Editing a minibinder against a Sphaerisporangium CBM2 protein

The target is a CBM2 domain-containing protein from Sphaerisporangium.

Target sequence: MRLLNRLAAIGTAGLLATALWGGGTAHAMDPLAVFSCDVDLTITSEWPTGYVATLRYTNTGTEPFSPWIGHFELPAGDTFGTAWNGVFATAPPIVQVKAAPWAGPGMAAGSWAEVGFVVSRTAAHGPPINYKLNGVVCTV

Starting binder: DPSYFSEDPRALARYLRDQFLENRNLDPEAVRAILDFVRRAARRPGLSRKQRRFYAFMQAMLEKRLERLEQ

The predicted pose of the binder on its target:
Amino acid sequence: MRLLNRLAAIGTAGLLATALWGGGTAHAMDPLAVFSCDVDLTITSEWPTGYVATLRYTNTGTEPFSPWIGHFELPAGDTFGTAWNGVFATAPPIVQVKAAPWAGPGMAAGSWAEVGFVVSRTAAHGPPINYKLNGVVCTV
Amino acid sequence: DPSYFSEDPRALARYLRDQFLENRNLDPEAVRAILDFVRRAARRPGLSRKQRRFYAFMQAMLEKRLERLEQ
């Protein structure tokens, strides 16, 4: 009876077909699978003691990142502040981010996620660096 | 914070209040800059209902914070 409840939206054959068509299994076994990403950082406002930025991670590969986990690093003298559109954790100089709870945790091939944050400065010397998505180094 | 990740609108509003309205580490320049961002972001075409609700609450908290700063 659990199968019937879980199959209410998709029949038993549909679940098996959905599982076979689920991107992870087919794409994970593909020898042509590519894991790549791009970031676009925009400083939307800047003042002497800080800035607001948006950061877009784009999955430029052929496979989903599920779940996706972004990584970037702040220069010495910069402190991570308030942030939104994601779940953030810090261990200076590292900042990690994953999907907001109202968004699905995955980033399909060709899809993107955009987050925002504030940086406070005491000796800031440039933007965040060292961008990764699930350990994959992103182009800038 | 589990209350941050609830689909309950009251939990979302409480989270945004704590992050933007009541956050003493958020200085006035940051408040203005984030408010300017969220006003532009809320006008983007194709926002989901959940994203639109998030930006609406975020904007409301920042506007209220700015009122307090200007008193």

Every structure here is a computed model, and every binding outcome is a prediction drawn from those models rather than a measurement.

1. Does changing the binder's R to P at position 24 and I to V at position 34 leave the target more firmly bound? Prediction: yes, more firmly. In helix 2, the smaller V34 still rests against target W84 but gives up target V118. Loop position 24 makes no lasting contact either way. Around it, binder Q19 takes over from N23 in hydrogen bonding to target T82, and binder L26 settles against that threonine. Proline may stiffen the loop, but neither edit can be credited alone. Both carry forward.

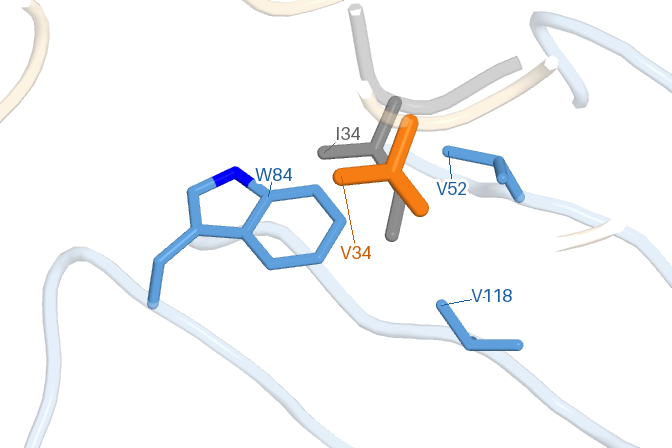
I to V at position 34, with the old side chain gray, the new one orange, and target V52, W84 and V118 blue. The close-ups each come from a single predicted structure, whose polar contacts are dashed; some don't hold up in repeat predictions, and the text doesn't count them.

2. Do N to R at position 25 and A to S at position 30 sacrifice binding strength? Prediction: yes, strength is sacrificed. Binder A30 in helix 2 sits against target W47, whereas serine only grazes W47 and V118. A polar hydroxyl may suit that aromatic surface less well, though the loop edit at 25, which has no stable contact, could also matter. Neither is kept.

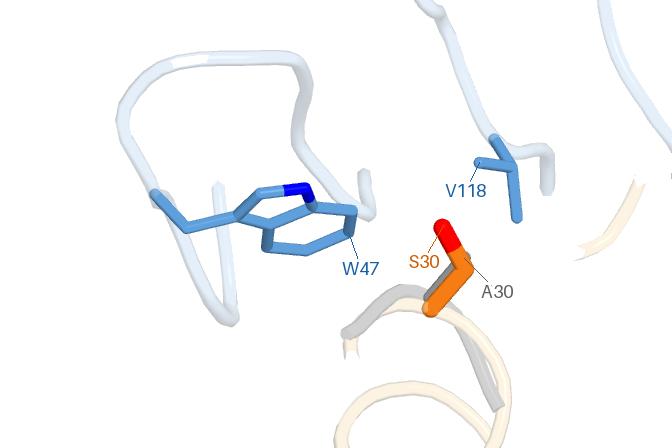
A to S at position 30, beside target W47 and V118.

3. True or false: a variant with S to D at position 3 and F to E at position 37 binds about as well as the best design so far? Prediction: false, it binds worse. Binder F37 in helix 2 lies against target T54 and W84. Glutamate trades those contacts for a hydrogen bond to target T44, probably poor compensation for losing a large nonpolar ring. Position 3 stays off the interface, although binder Y4 now meets target G86. The edits are dropped.

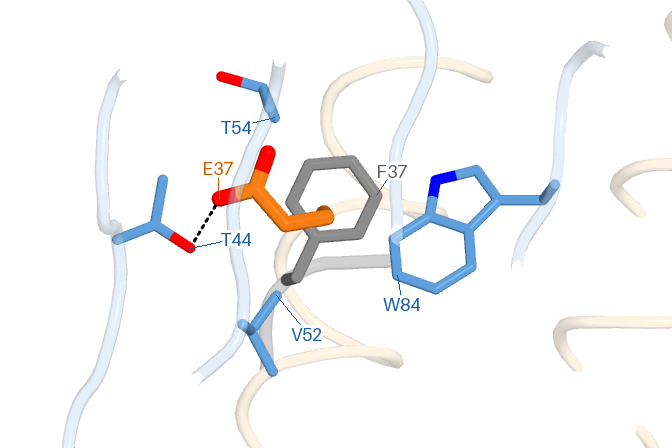
F to E at position 37, with target T44, V52, T54 and W84.

4. Would binding suffer with D to E at position 8, A to I at position 11 and L to Q at position 12? Prediction: no, it would improve greatly. These helix 1 positions previously had no lasting hold on the target. Now the binder shifts, all three meet target W102, and I11 also reaches target P101. Binder Y15 gains contact with target W84 and hydrogen bonds to the backbone of N85 and G86. Meanwhile, binder Y55 loses its hydrogen bond to target N85, and binder R44 leaves both a salt bridge with target E114 and a likely repulsion from target R56. The newly engaged helix appears to outweigh the losses, and all three edits carry forward.

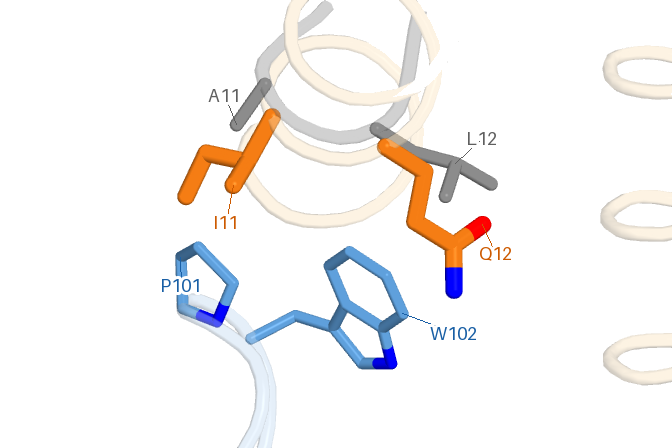
A to I at position 11 and L to Q at position 12 near target P101 and W102, with the old binder overlaid on the new pose.

5. Is the target held more firmly after F to E at position 37 and K to R at position 50? Prediction: no, far less firmly. Binder E37 again hydrogen bonds to target T44 while losing T54 and W84. Helix 1 loosens too, with E8 and I11 leaving target W102 and Y15 losing its bond to target N85. Position 50 in helix 3 has no stable contact either way, so the missing ring is the likelier cause. Both edits are discarded.

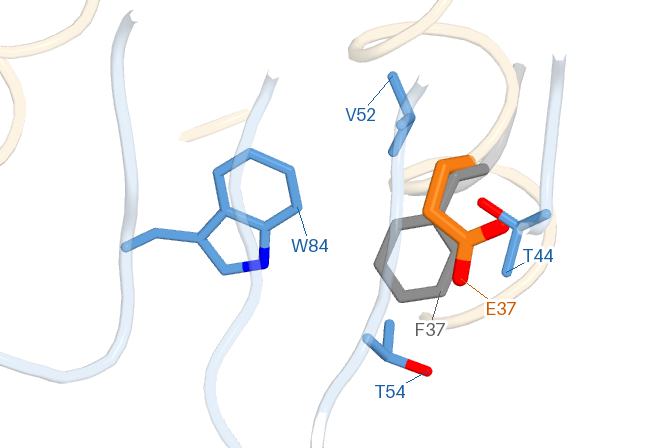
F to E at position 37, among target T44, V52, T54 and W84.

6. Do E to P at position 7, P to A at position 9 and K to R at position 50 cost binding strength? Prediction: no, strength is about the same. None of these residues engages the target consistently before or after, which fits the unchanged result. The best design so far stays as it is.

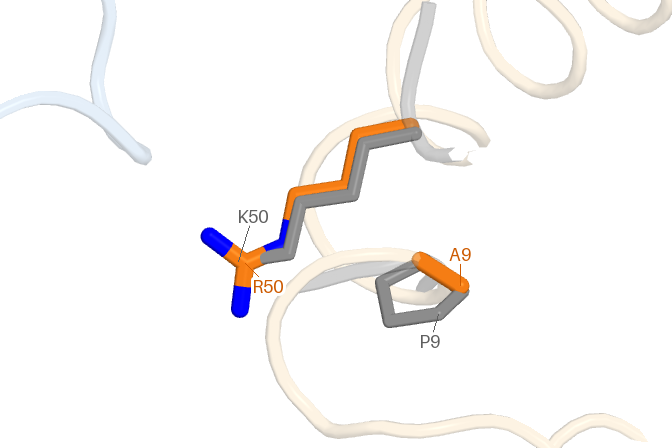
K to R at position 50 and P to A at position 9, with no target residue near enough to draw.

7. True or false: N to D at position 23 with K to R at position 50 leaves binding about equal? Prediction: false, the variant binds far worse. In the best design so far, loop residue N23 is once more hydrogen bonded to target T82. Aspartate hardly reaches T82, and binder Q19 loses its hydrogen bonds there as well. Replacing a neutral amide with a charged group that cannot donate a hydrogen bond plausibly unravels this network. Neither edit is kept.

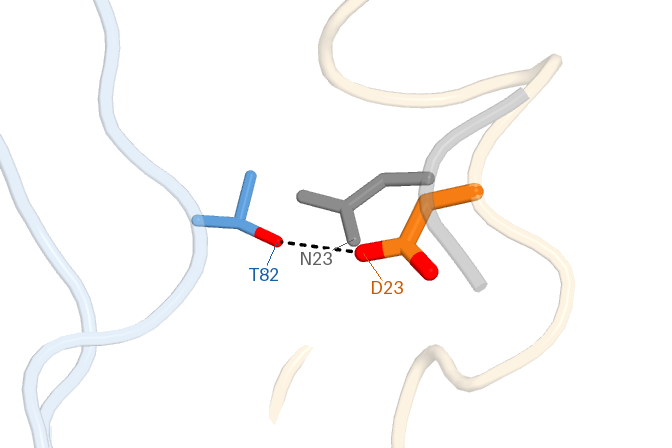
N to D at position 23, beside target T82.

8. Would binding suffer with E to N at position 29 and F to T at position 54? Prediction: yes, severely. Binder E29 lies against target W47, while the shorter asparagine only brushes that area. In helix 3, F54 presses on target N85 and W102, and threonine holds neither. The binder shifts, and its I11 and Y15 lose part of their grip. Either shortened side chain could be responsible, and both edits are dropped.

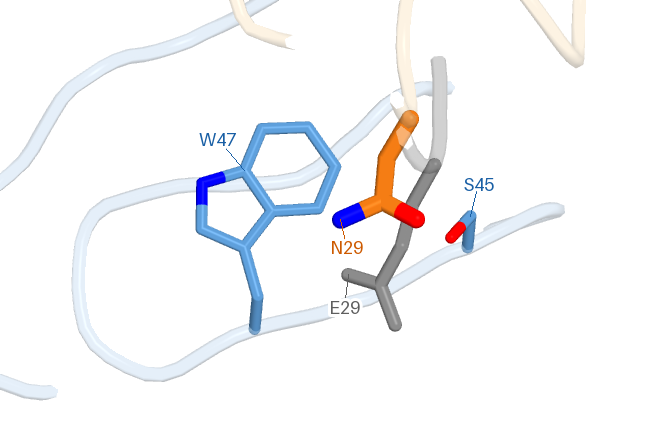
E to N at position 29 near target S45 and W47, with the old binder overlaid on the new pose.

9. Do R to T at position 40 and F to W at position 54 give a firmer hold? Prediction: no, a much weaker one. Binder W54 keeps the same partners, target N85 and W102, and T40 loses only a glancing contact with target T44. However, binder E8 comes away from target W102, and I11 from target P101. The bulkier ring may disturb the patch it shares with helix 1. The pair is set aside.

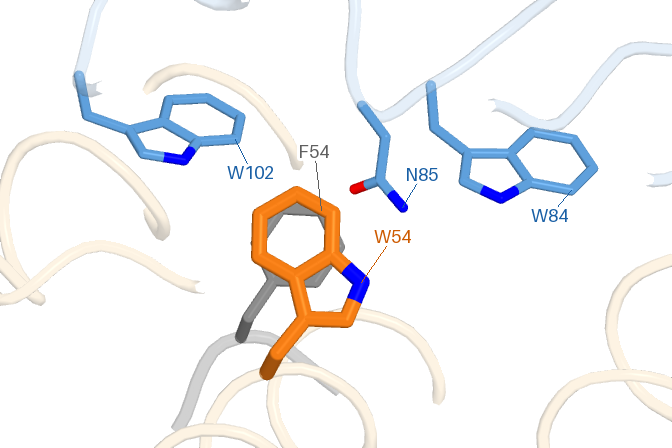
F to W at position 54, with target W84, N85 and W102.

10. Do V to Q at position 34 and F to M at position 37 sacrifice strength? Prediction: yes, a great deal. Binder V34 and F37 together cover target T44, V52, T54 and W84. The variant cannot be placed reliably, so its contacts are unknown. A polar amide and a flexible chain may be poor substitutes for valine and a flat ring on these strands. Neither edit survives.

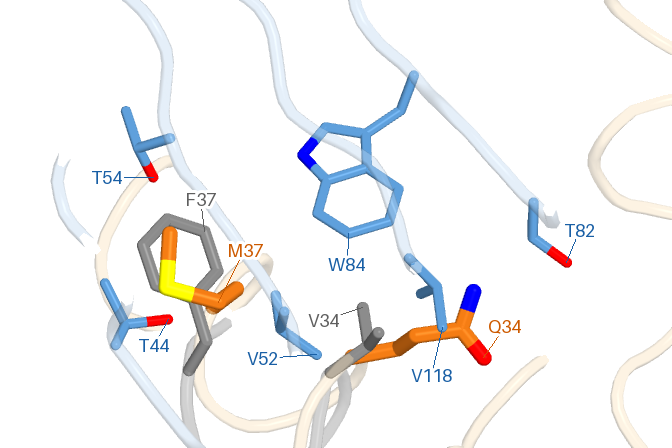
V to Q at position 34 and F to M at position 37, with target residues including V52, T54 and W84.

11. True or false: with Y to F at position 15 and M to L at position 58, the binder matches the best design so far? Prediction: false, it binds far worse. Binder Y15 nestles among target W84, G86, P101 and W102, and phenylalanine lacks the hydroxyl available for bonding to the target backbone. Branched leucine may also fit target W84 less well than binder M58 does. With no dependable model of the variant's binding, both explanations remain inferences. The edits are dropped.

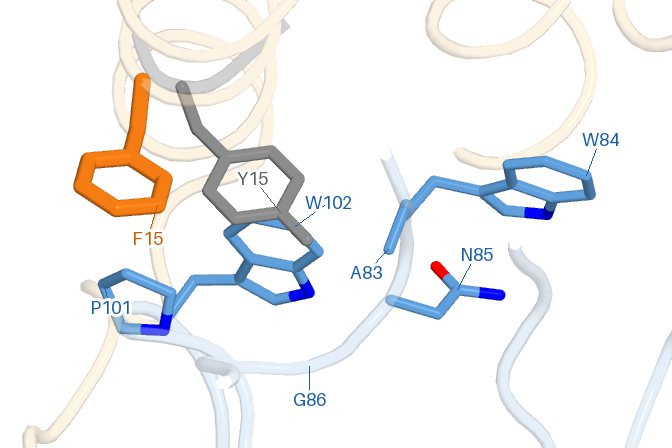
Y to F at position 15 near target W84, N85, G86 and W102, with the variant overlaid on the earlier pose.

12. Would N to Q at position 23 and A to V at position 33 hurt binding? Prediction: yes, badly. Binder N23 bonds to target T82, and A33 sits against target W47. Both replacements are larger, so crowding is possible, but the variant's placement is too uncertain for contacts to explain the loss. Neither is retained.

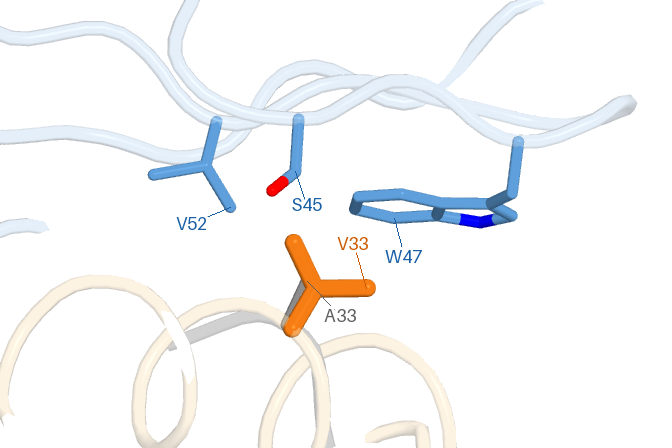
A to V at position 33, with target S45, W47 and V52.

13. Is the target bound more firmly with I to V at position 11 and Y to N at position 15? Prediction: no, far less firmly. Both edits shrink side chains that cover target P101 and W102, and asparagine also removes the ring that meets target W84. No convincing binding arrangement emerges, perhaps because helix 1 has lost too much contact surface. Both are discarded.

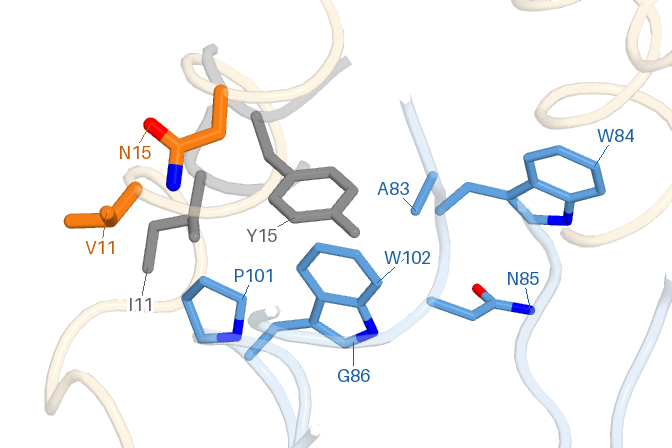
I to V at position 11 and Y to N at position 15 near target W84, P101 and W102, with the variant overlaid on the earlier pose.

14. Do E to Q at position 29 and K to R at position 50 give up binding strength? Prediction: no, strength improves. Binder Q29 stays against target W47, keeping glutamate's length without its charge, which may suit the aromatic surface. Binder R50 now skims target W102. That edit brought no gain in the company it had at step 6, hinting that Q29 matters, but neither is tested alone. Both carry forward.

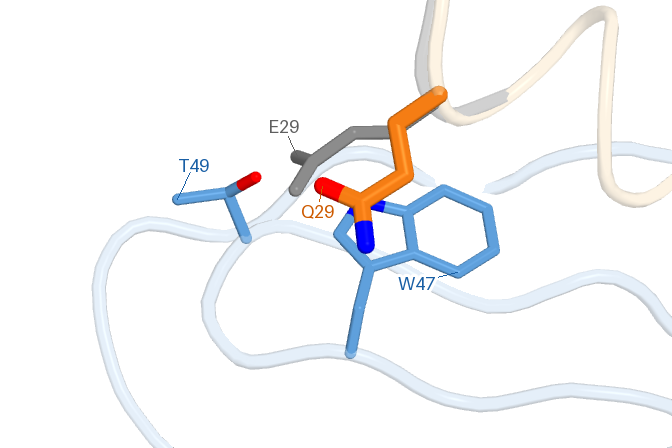
E to Q at position 29, beside target W47 and T49.

15. True or false: F to E at position 37 with K to E at position 64 leaves binding about equal? Prediction: false, the variant binds far worse. This time binder E37 retains target T54 and hydrogen bonds to T44, yet it still loses W84. Position 64 in helix 3 stays off the interface. Every glutamate tried at 37 forfeits target W84, suggesting that this aromatic contact matters. The edits are dropped.

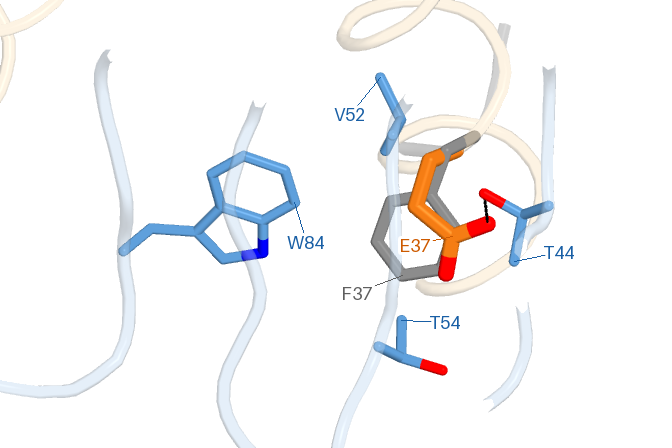
F to E at position 37, near target T44, V52, T54 and W84.

16. Would binding suffer with N to D at position 23 and R to K at position 52? Prediction: yes, heavily. Binder R52 has no regular target partner, whereas N23 hydrogen bonds to target T82. The variant has no trustworthy placement, but the parallel with step 7 points to aspartate as the likelier cause. Neither edit is kept.

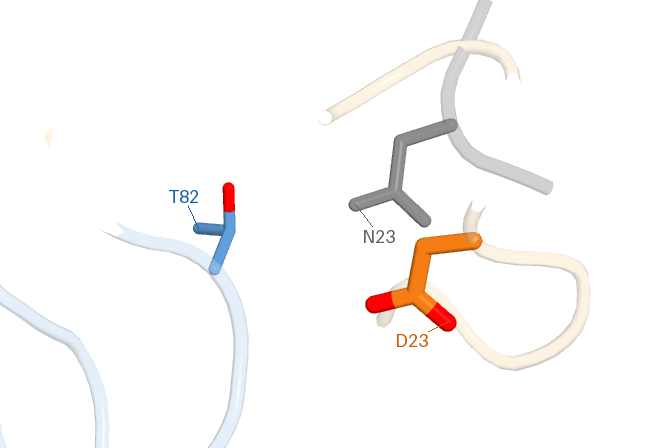
N to D at position 23, next to target T82.

The best design overall combines the edits of steps 1, 4 and 14. It has a confidently modelled interface and is predicted to bind far better than the start.

Final binder: DPSYFSEEPRIQARYLRDQFLENPNLDPQAVRAVLDFVRRAARRPGLSRRQRRFYAFMQAMLEKRLERLEQ

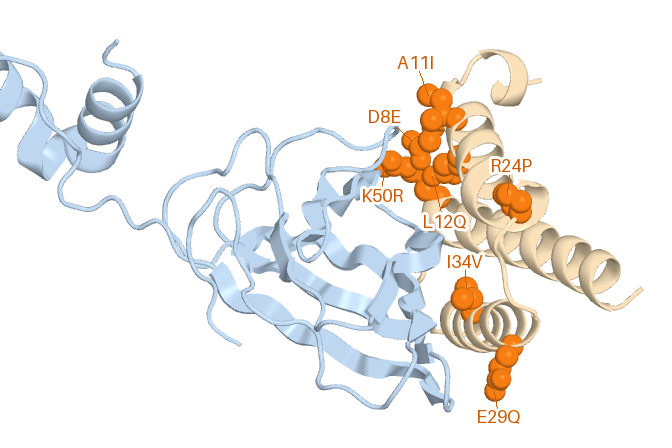
The final complex, with the target pale blue, the binder pale orange, and side chains that differ from the start as orange spheres.

The predictions favor a binder that covers three target tryptophans. Target W84 takes nonpolar and aromatic side chains, here binder Y15, F20, V34, F37, F54 and M58. Target W102 is met by binder E8, I11, Q12 and F54, with Y15 bridging both tryptophans and hydrogen bonding to the target backbone at N85 and G86. Target W47 is best served by small alanines at binder positions 30 and 33 and a long, probably neutral side chain at 29. At target T82, the favored hydrogen bond partners are the binder's neutral amides, Q19 and N23.

The predictions argue most consistently against acidic residues at binder positions 23 and 37. More tentatively, since those edits came in pairs, they discourage replacing Y15, resizing F54, enlarging A33, or adding polarity at 30 or 34.